Side-chain replacements in an antibody Fv against an antirepressor C-terminal domain protein

The surface this Fv covers is a patchwork of loops, short strands and helix, where lysines surround a nonpolar patch of tyrosine, proline and leucine. It belongs to an antirepressor protein C-terminal domain-containing protein from Enterobacterales.

Target sequence: MISKLQFNQLAEQVRLYETRLTELEQVITTMQRKHSIPEGMSPLTTLAAEMGLSTSKAELLARNCGVLVVRQGNQLIVNESRYREAATIVIKGSKRKIGSKYWYHPLIGKFIMTGRAPK

Starting Fv: VH: QVQLVQSGAEVKKPGSSVKVSCKASGYTFTDDPINWVRQAPGQGLEWMGWIWPENDTTYYNPKFKGRVTITADKSTSTAYMELSSLRSEDTAVYYCARQDIDTTGLYWGQGTTVTVSS VL: DIVMTQSPDSLAVSLGERATINCRSSQSLLDDVGDNNLEWYQQKPGQPPKLLIYKASTRASGVPDRFSGSGSGTDFTLTISSLQAEDVAVYYCFHTAGPPYTFGGGTKVEIK

Predicted structure:
Amino acid sequence: MISKLQFNQLAEQVRLYETRLTELEQVITTMQRKHSIPEGMSPLTTLAAEMGLSTSKAELLARNCGVLVVRQGNQLIVNESRYREAATIVIKGSKRKIGSKYWYHPLIGKFIMTGRAPK
Amino acid sequence: QVQLVQSGAEVKKPGSSVKVSCKASGYTFTDDPINWVRQAPGQGLEWMGWIWPENDTTYYNPKFKGRVTITADKSTSTAYMELSSLRSEDTAVYYCARQDIDTTGLYWGQGTTVTVSS
Amino acid sequence: DIVMTQSPDSLAVSLGERATINCRSSQSLLDDVGDNNLEWYQQKPGQPPKLLIYKASTRASGVPDRFSGSGSGTDFTLTISSLQAEDVAVYYCFHTAGPPYTFGGGTKVEIK
Repeated sequence: MISKLQFNQLAEQVRLYETRLTELEQVITTMQRKHSIPEGMSPLTTLAAEMGLSTSKAELLARNCGVLVVRQGNQLIVNESRYREAATIVIKGSKRKIGSKYWYHPLIGKFIMTGRAPK
Repeated sequence: QVQLVQSGAEVKKPGSSVKVSCKASGYTFTDDPINWVRQAPGQGLEWMGWIWPENDTTYYNPKFKGRVTITADKSTSTAYMELSSLRSEDTAVYYCARQDIDTTGLYWGQGTTVTVSS
Repeated sequence: DIVMTQSPDSLAVSLGERATINCRSSQSLLDDVGDNNLEWYQQKPGQPPKLLIYKASTRASGVPDRFSGSGSGTDFTLTISSLQAEDVAVYYCFHTAGPPYTFGGGTKVEIK
């Protein structure tokens, strides 16, 4: 027997997955019609450069935080607002040892930040 | 002296749950992730997930998603792994391991044998 | 997921001879700081695994000089330069480039 609380938790998960599916459908439709980047999506390399992360670490962050990563030709694109939210959480939760230029978060390992350091 | 001491062996029936403890000492518990790894008899090593006690961040191997819960109690420097809906193929030795964040190397507890039998 | 392919599955080597174990990852394990996030573990029967090599080539404390690791990116090798009786074990490679982490399938080393 599923409790009301358990049912509500499952319903929330279903709504989350429905949102993800809708995003994917929109991406596919736009790519089929225009060969352009869908509204709200951005190249991962652009966001990585802005955040001061390598492309490999930015991709790892997106995948491990459940941000949809879609291949468009020779590049990867992501939902910009969802990526920024995930990246902010991970970067703010990262450690930097005194005297080291390296940051650490277990979702992405040791990484170098170029530009602004998180506070 | 860095040590990870795990709870004792368990015998469980299919459909039940098991919770293995891992008491850490000799270092700052919140600094390093605790990983959980299992090994079925005669088989290789299988990574289950980790917890970073610094902020309770967890990651579970998708193979176990929905059945594994990893937690930490900072006040006792103890990590826990709970595996639910046990099956006979869950019979294994379960290890906790401290991960040094500089080297990423694992330093292992003694292991906990979990036997799941009808 | 990063796949770790280890070869051979088993290896029989005479005492004092060289043992070579290979590990290939499906993606580069080289990180932003120049470290290869690849480790080698030794496991003897009834014991937990023991860290031998981290960062692909650095020996852990107390590990004899006959153990060495080499390689970078996707191709890695563990070498035991002169096999000793106490080296009979199963050896695993393991990546820590980011979760999920995975082990290689293991290599059983025996005395011929």

Binder residues carry H: or L: for the heavy or light chain, and target residues have no prefix. Numbering is sequential along each chain. All structures and effects here come from a structural model, so they are plausible predictions that nobody has measured.

At the start, H:Trp50 and H:Trp52 together cover the stretch from Tyr104 to Leu107, while acidic binder residues pair with Lys95, Lys97 and Lys110. Each step makes one replacement in the parent, meaning the best design so far.

Step 1 is H:T104L in CDR-H3, where the threonine has no lasting contact with the target. In silico, the variant's affinity falls far below the parent's. The model cannot place the variant reliably, so contacts offer no explanation. The threonine may help shape the loop.

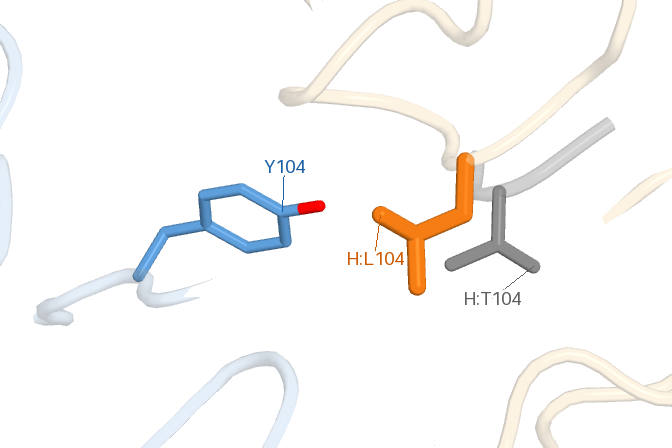
H:T104L near Tyr104, with the old side chain in gray, the new one in orange and target residues in blue. Only one of the repeated predictions is pictured each time, with dashes for its possible hydrogen bonds; only those that persist from model to model count as bonds in the text.

Step 2, L:D32F, replaces a CDR-L1 aspartate that hydrogen-bonds to Ser54 and rests against Lys57. For this variant, binding probably deteriorates sharply. No dependable binding geometry emerges. A bulky ring that cannot accept the hydrogen bond is presumably a poor match for this polar, basic edge.

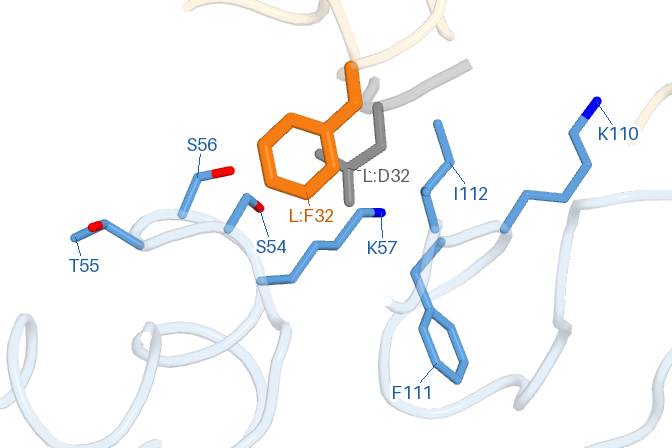
L:D32F laid onto the parent's pose, with Ser54, Lys57, Lys110 and their neighbors.

Step 3 is L:Y101W in CDR-L3, where the tyrosine only grazes Pro106. The replacement likely disfavors complex formation strongly. The modelled complex is too uncertain to read contacts from, though the larger indole may crowd the surrounding loops.

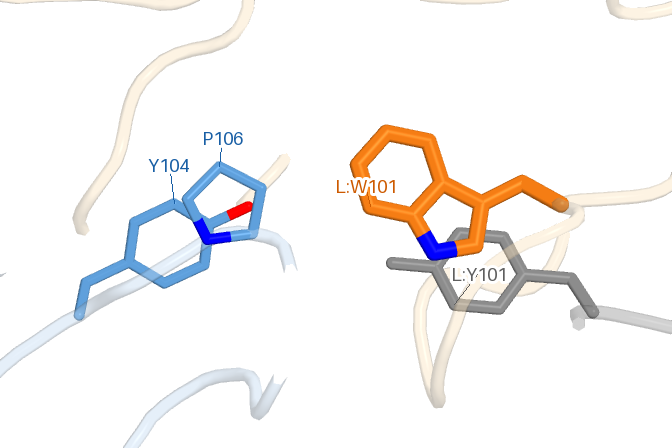
L:Y101W beside Tyr104 and Pro106.

Step 4, H:I101F, changes a CDR-H3 isoleucine lying against Lys97 and Tyr104. The model flags a possible affinity loss. Phenylalanine touches the same residues, and H:Pro33 even gains contact with Pro106, so the contacts do not explain the decline. The starting design is still the parent.

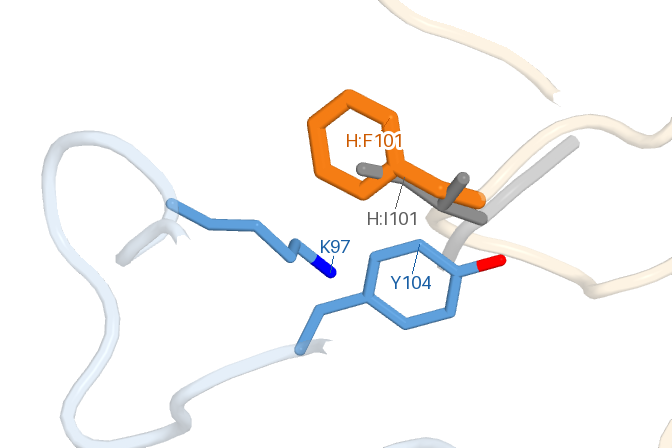
H:I101F with Lys97 and Tyr104.

Step 5 is H:E54Y in CDR-H2, where the glutamate lies along Lys95 and forms a salt bridge with it. Computed affinity improves over the parent's, and H:E54Y is carried forward. Tyrosine gives up the salt bridge but stays against Lys95, and H:Thr57 now reaches His105. A ring probably suits the lysine's long hydrocarbon stem, while H:Asp31 is available to pair with its charge.

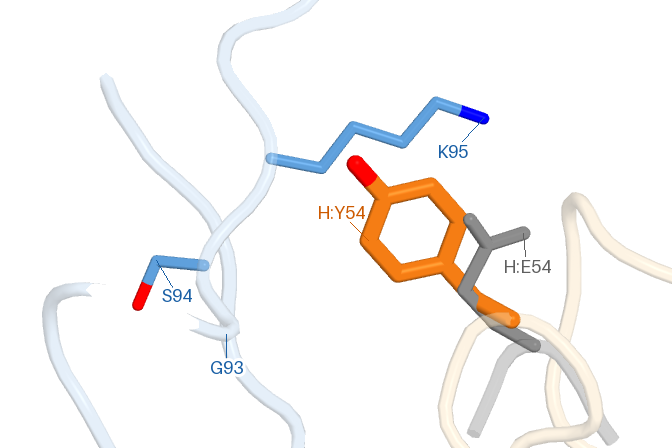
H:E54Y next to Gly93, Ser94 and Lys95.

Step 6, H:Y54D, exchanges that tyrosine against Lys95 for aspartate. Binding probably becomes much weaker. The model finds no convincing arrangement for the complex. Taken together, glutamate, tyrosine and aspartate suggest that reach and packing surface matter more here than negative charge.

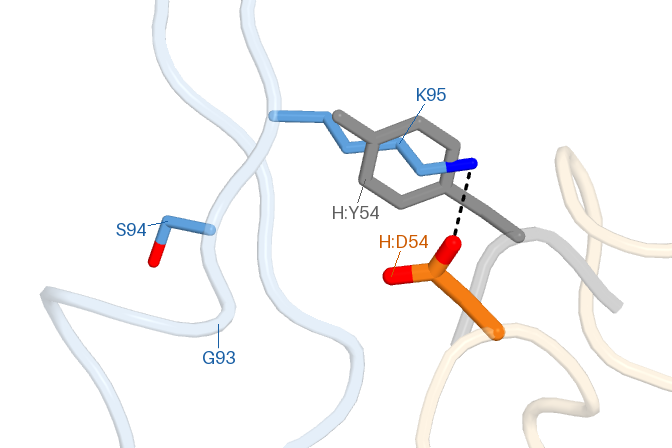
H:Y54D next to Gly93, Ser94 and Lys95.

Step 7 is L:D31N, at a CDR-L1 aspartate in marginal contact with Lys57 and Lys110. The change likely works heavily against complex formation. Asparagine keeps only the faint contact with Lys57. Elsewhere, L:Pro99 trades its backbone hydrogen bond to Asn64 for packing, and H:Asp102 loses a hydrogen bond to Tyr102. Since aspartate and asparagine are nearly the same size, charge is the likely issue: a carboxylate can attract nearby lysines without close contact.

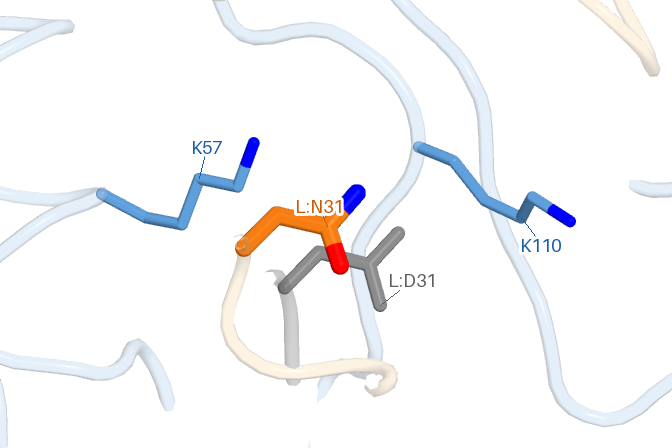
L:D31N with Lys57 and Lys110.

Step 8, H:T58A, trims a CDR-H2 threonine that makes no consistent target contact. The prediction points to little or no change in affinity, so the parent stays. Alanine does not engage the target either. The bond from H:Asp102 to Tyr102 disappears here too, which suggests that its loss was not the main problem in step 7.

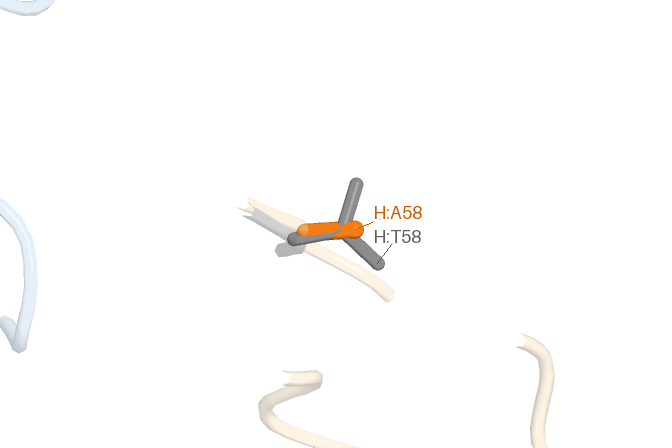
H:T58A, with no target residue close enough to be drawn.

Step 9, L:D32S, returns to the aspartate that meets Ser54 and Lys57. In silico, affinity drops steeply relative to the parent. Serine merely brushes Ser54, Lys57 and Lys110. L:Val33 picks up Phe111, while H:Thr57 lets go of His105. With both a large and a small neutral residue faring badly, the carboxylate itself seems to be what this site needs.

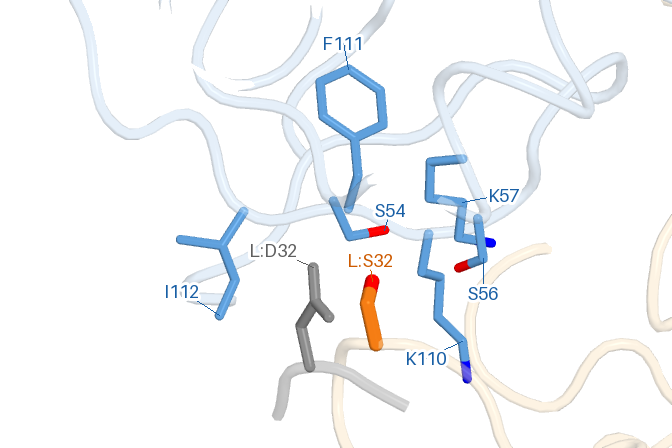
L:D32S among Ser54, Ser56, Lys57 and the stretch from Lys110 to Ile112.

Step 10 is L:P99L in CDR-L3, where the proline touches Leu107 and makes a backbone hydrogen bond to Asn64. For this variant, binding probably improves, and L:P99L joins H:E54Y in the parent. Leucine loses the hydrogen bond but nestles against both Asn64 and Leu107, and L:Asp32 settles against Ser54. Meanwhile, H:Tyr59 loses its packing with Asn64, and H:Asp102 its hydrogen bonds to Tyr102 and Lys110. Fuller nonpolar coverage beside Leu107 may outweigh those losses.

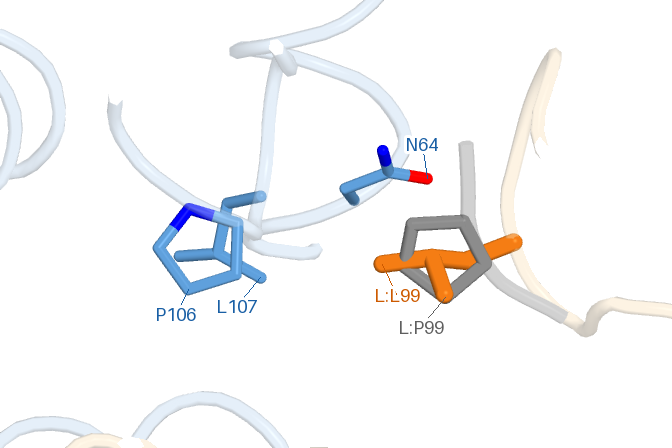
L:P99L with Asn64, Pro106 and Leu107, the old binder laid onto the new pose.

Step 11 is H:T58S, again at the threonine that stays clear of the target. It likely leaves complex formation about the same and is not kept. Serine finds no steady partner either, which agrees with the alanine result: the threonine side chain seems to contribute little.

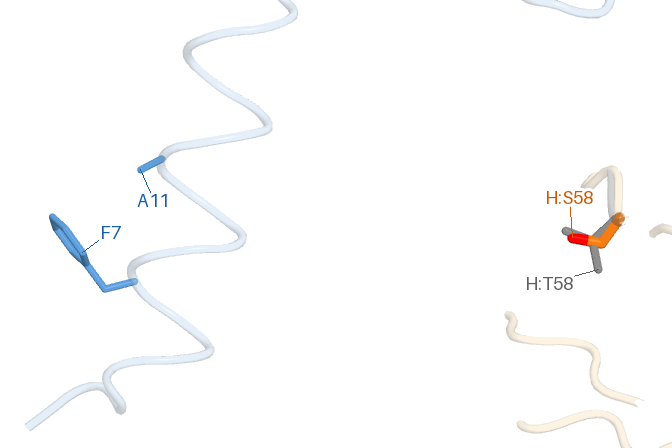
H:T58S with Phe7 and Ala11.

Step 12, H:W50S, replaces the CDR-H2 tryptophan that covers Pro106 and Leu107. The flag here is a possible large loss of affinity. Serine makes no stable contact, and the binder shifts. H:Tyr59 moves onto Pro106 and Leu107, H:Thr57 leaves His105 and Leu107, and H:Asp32 takes over the Lys97 salt bridge from H:Asp102. The broad indole appears to anchor the Fv on the nonpolar patch.

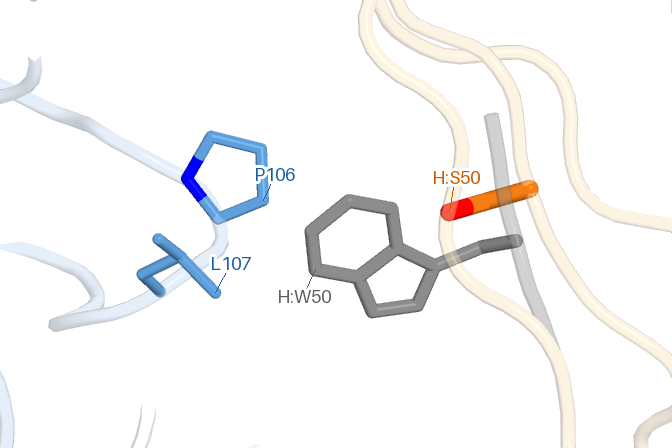
H:W50S with Pro106 and Leu107.

Step 13 is H:D56G, at a CDR-H2 aspartate with no persistent target partner. Computed affinity is on par with that of the parent, which is retained. Glycine adds no contact. Unlike the CDR-L1 aspartates tested beside lysines, this charge looks dispensable.

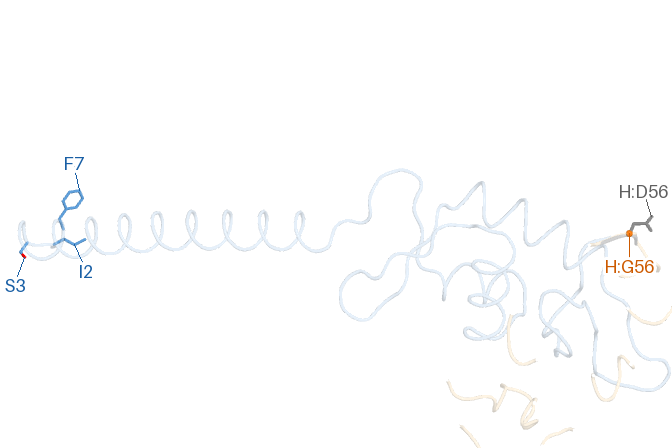
H:D56G with Ile2, Ser3 and Phe7.

Step 14, H:N55F, changes a CDR-H2 asparagine that hydrogen-bonds to the backbone of Gly93. Binding probably deteriorates severely. The binder repositions, with the phenylalanine against Lys95, Tyr104, His105 and Pro106. H:Asp31 gains packing with Lys95 and Lys97, and H:Asp32 a salt bridge to Lys97. However, H:Trp50 comes off Pro106 and Leu107, and H:Trp52 off Lys95. The new ring seems to compete for surface the tryptophans already serve, while also removing the backbone hydrogen bond.

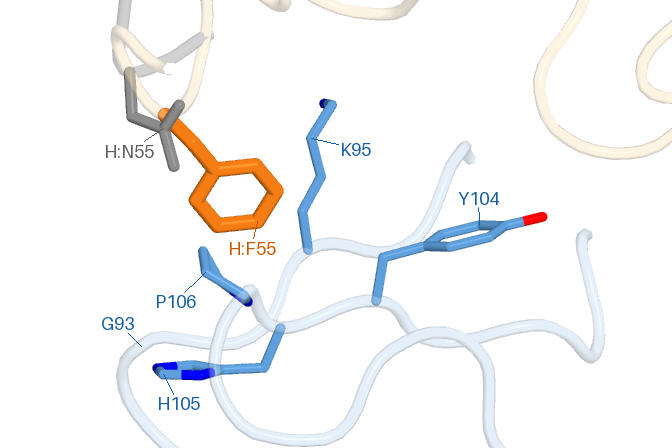
H:N55F with Gly93, Lys95, Tyr104, His105 and Pro106, the old binder laid onto the new pose.

Step 15 is L:V33F in CDR-L1, where the valine sits against Tyr102 and Ile112. It likely has little net effect on complex formation and is not adopted. Phenylalanine keeps those neighbors and adds Lys110 and Phe111. L:Asp35 loses its salt bridge to Lys110, however, and L:Asp32 swaps its packing with Ser54 and Lys57 for a hydrogen bond to Ser56. The gains and losses plausibly cancel.

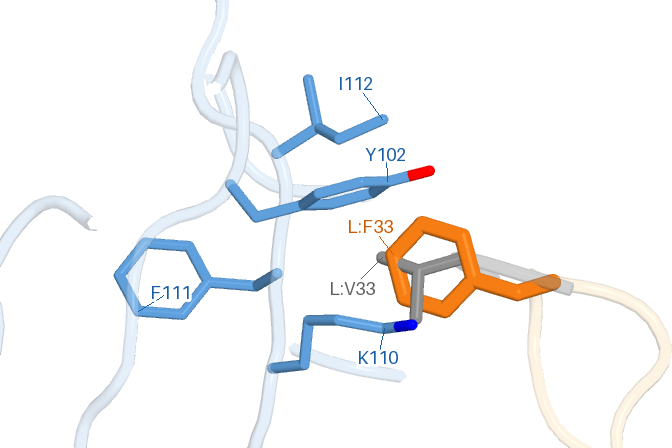
L:V33F with Tyr102, Lys110, Phe111 and Ile112.

The best design overall is H:E54Y/L:P99L. It is predicted to bind far better than the start, and its interface is modelled with confidence.

Final Fv: VH: QVQLVQSGAEVKKPGSSVKVSCKASGYTFTDDPINWVRQAPGQGLEWMGWIWPYNDTTYYNPKFKGRVTITADKSTSTAYMELSSLRSEDTAVYYCARQDIDTTGLYWGQGTTVTVSS VL: DIVMTQSPDSLAVSLGERATINCRSSQSLLDDVGDNNLEWYQQKPGQPPKLLIYKASTRASGVPDRFSGSGSGTDFTLTISSLQAEDVAVYYCFHTAGLPYTFGGGTKVEIK

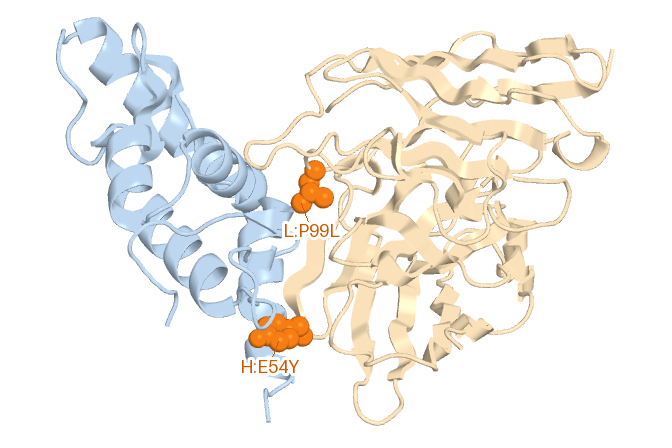
The whole final complex, with the target in pale blue, the binder in pale orange and the H:E54Y/L:P99L side chains as orange spheres.

For this target, the predictions favor a nonpolar center with an acidic rim. In the center, H:Trp50 and H:Trp52 cover Tyr104 through Leu107, supported by H:Thr57 and by H:Ile101, where isoleucine is preferred to phenylalanine. Tyrosine at H:54 suits the stem of Lys95, leucine at L:99 suits the surface of Asn64 and Leu107, and the small, polar H:Asn55 holds the Gly93 backbone.

On the rim, the predictions favor keeping L:Asp31 and L:Asp32 near Lys57. H:Asp31, H:Asp102 and L:Asp35 pair with Lys95, Lys97 and Lys110 respectively, although no step tests them directly. Avoid neutralizing L:31 or L:32, shrinking H:Trp50, putting a short acid at H:54, or adding bulk at H:55, H:104 or L:101. H:56, H:58 and L:33 tolerate the replacements tried without any predicted gain. Judge each replacement across the whole interface, because a side chain can gain contacts at its neighbors' expense.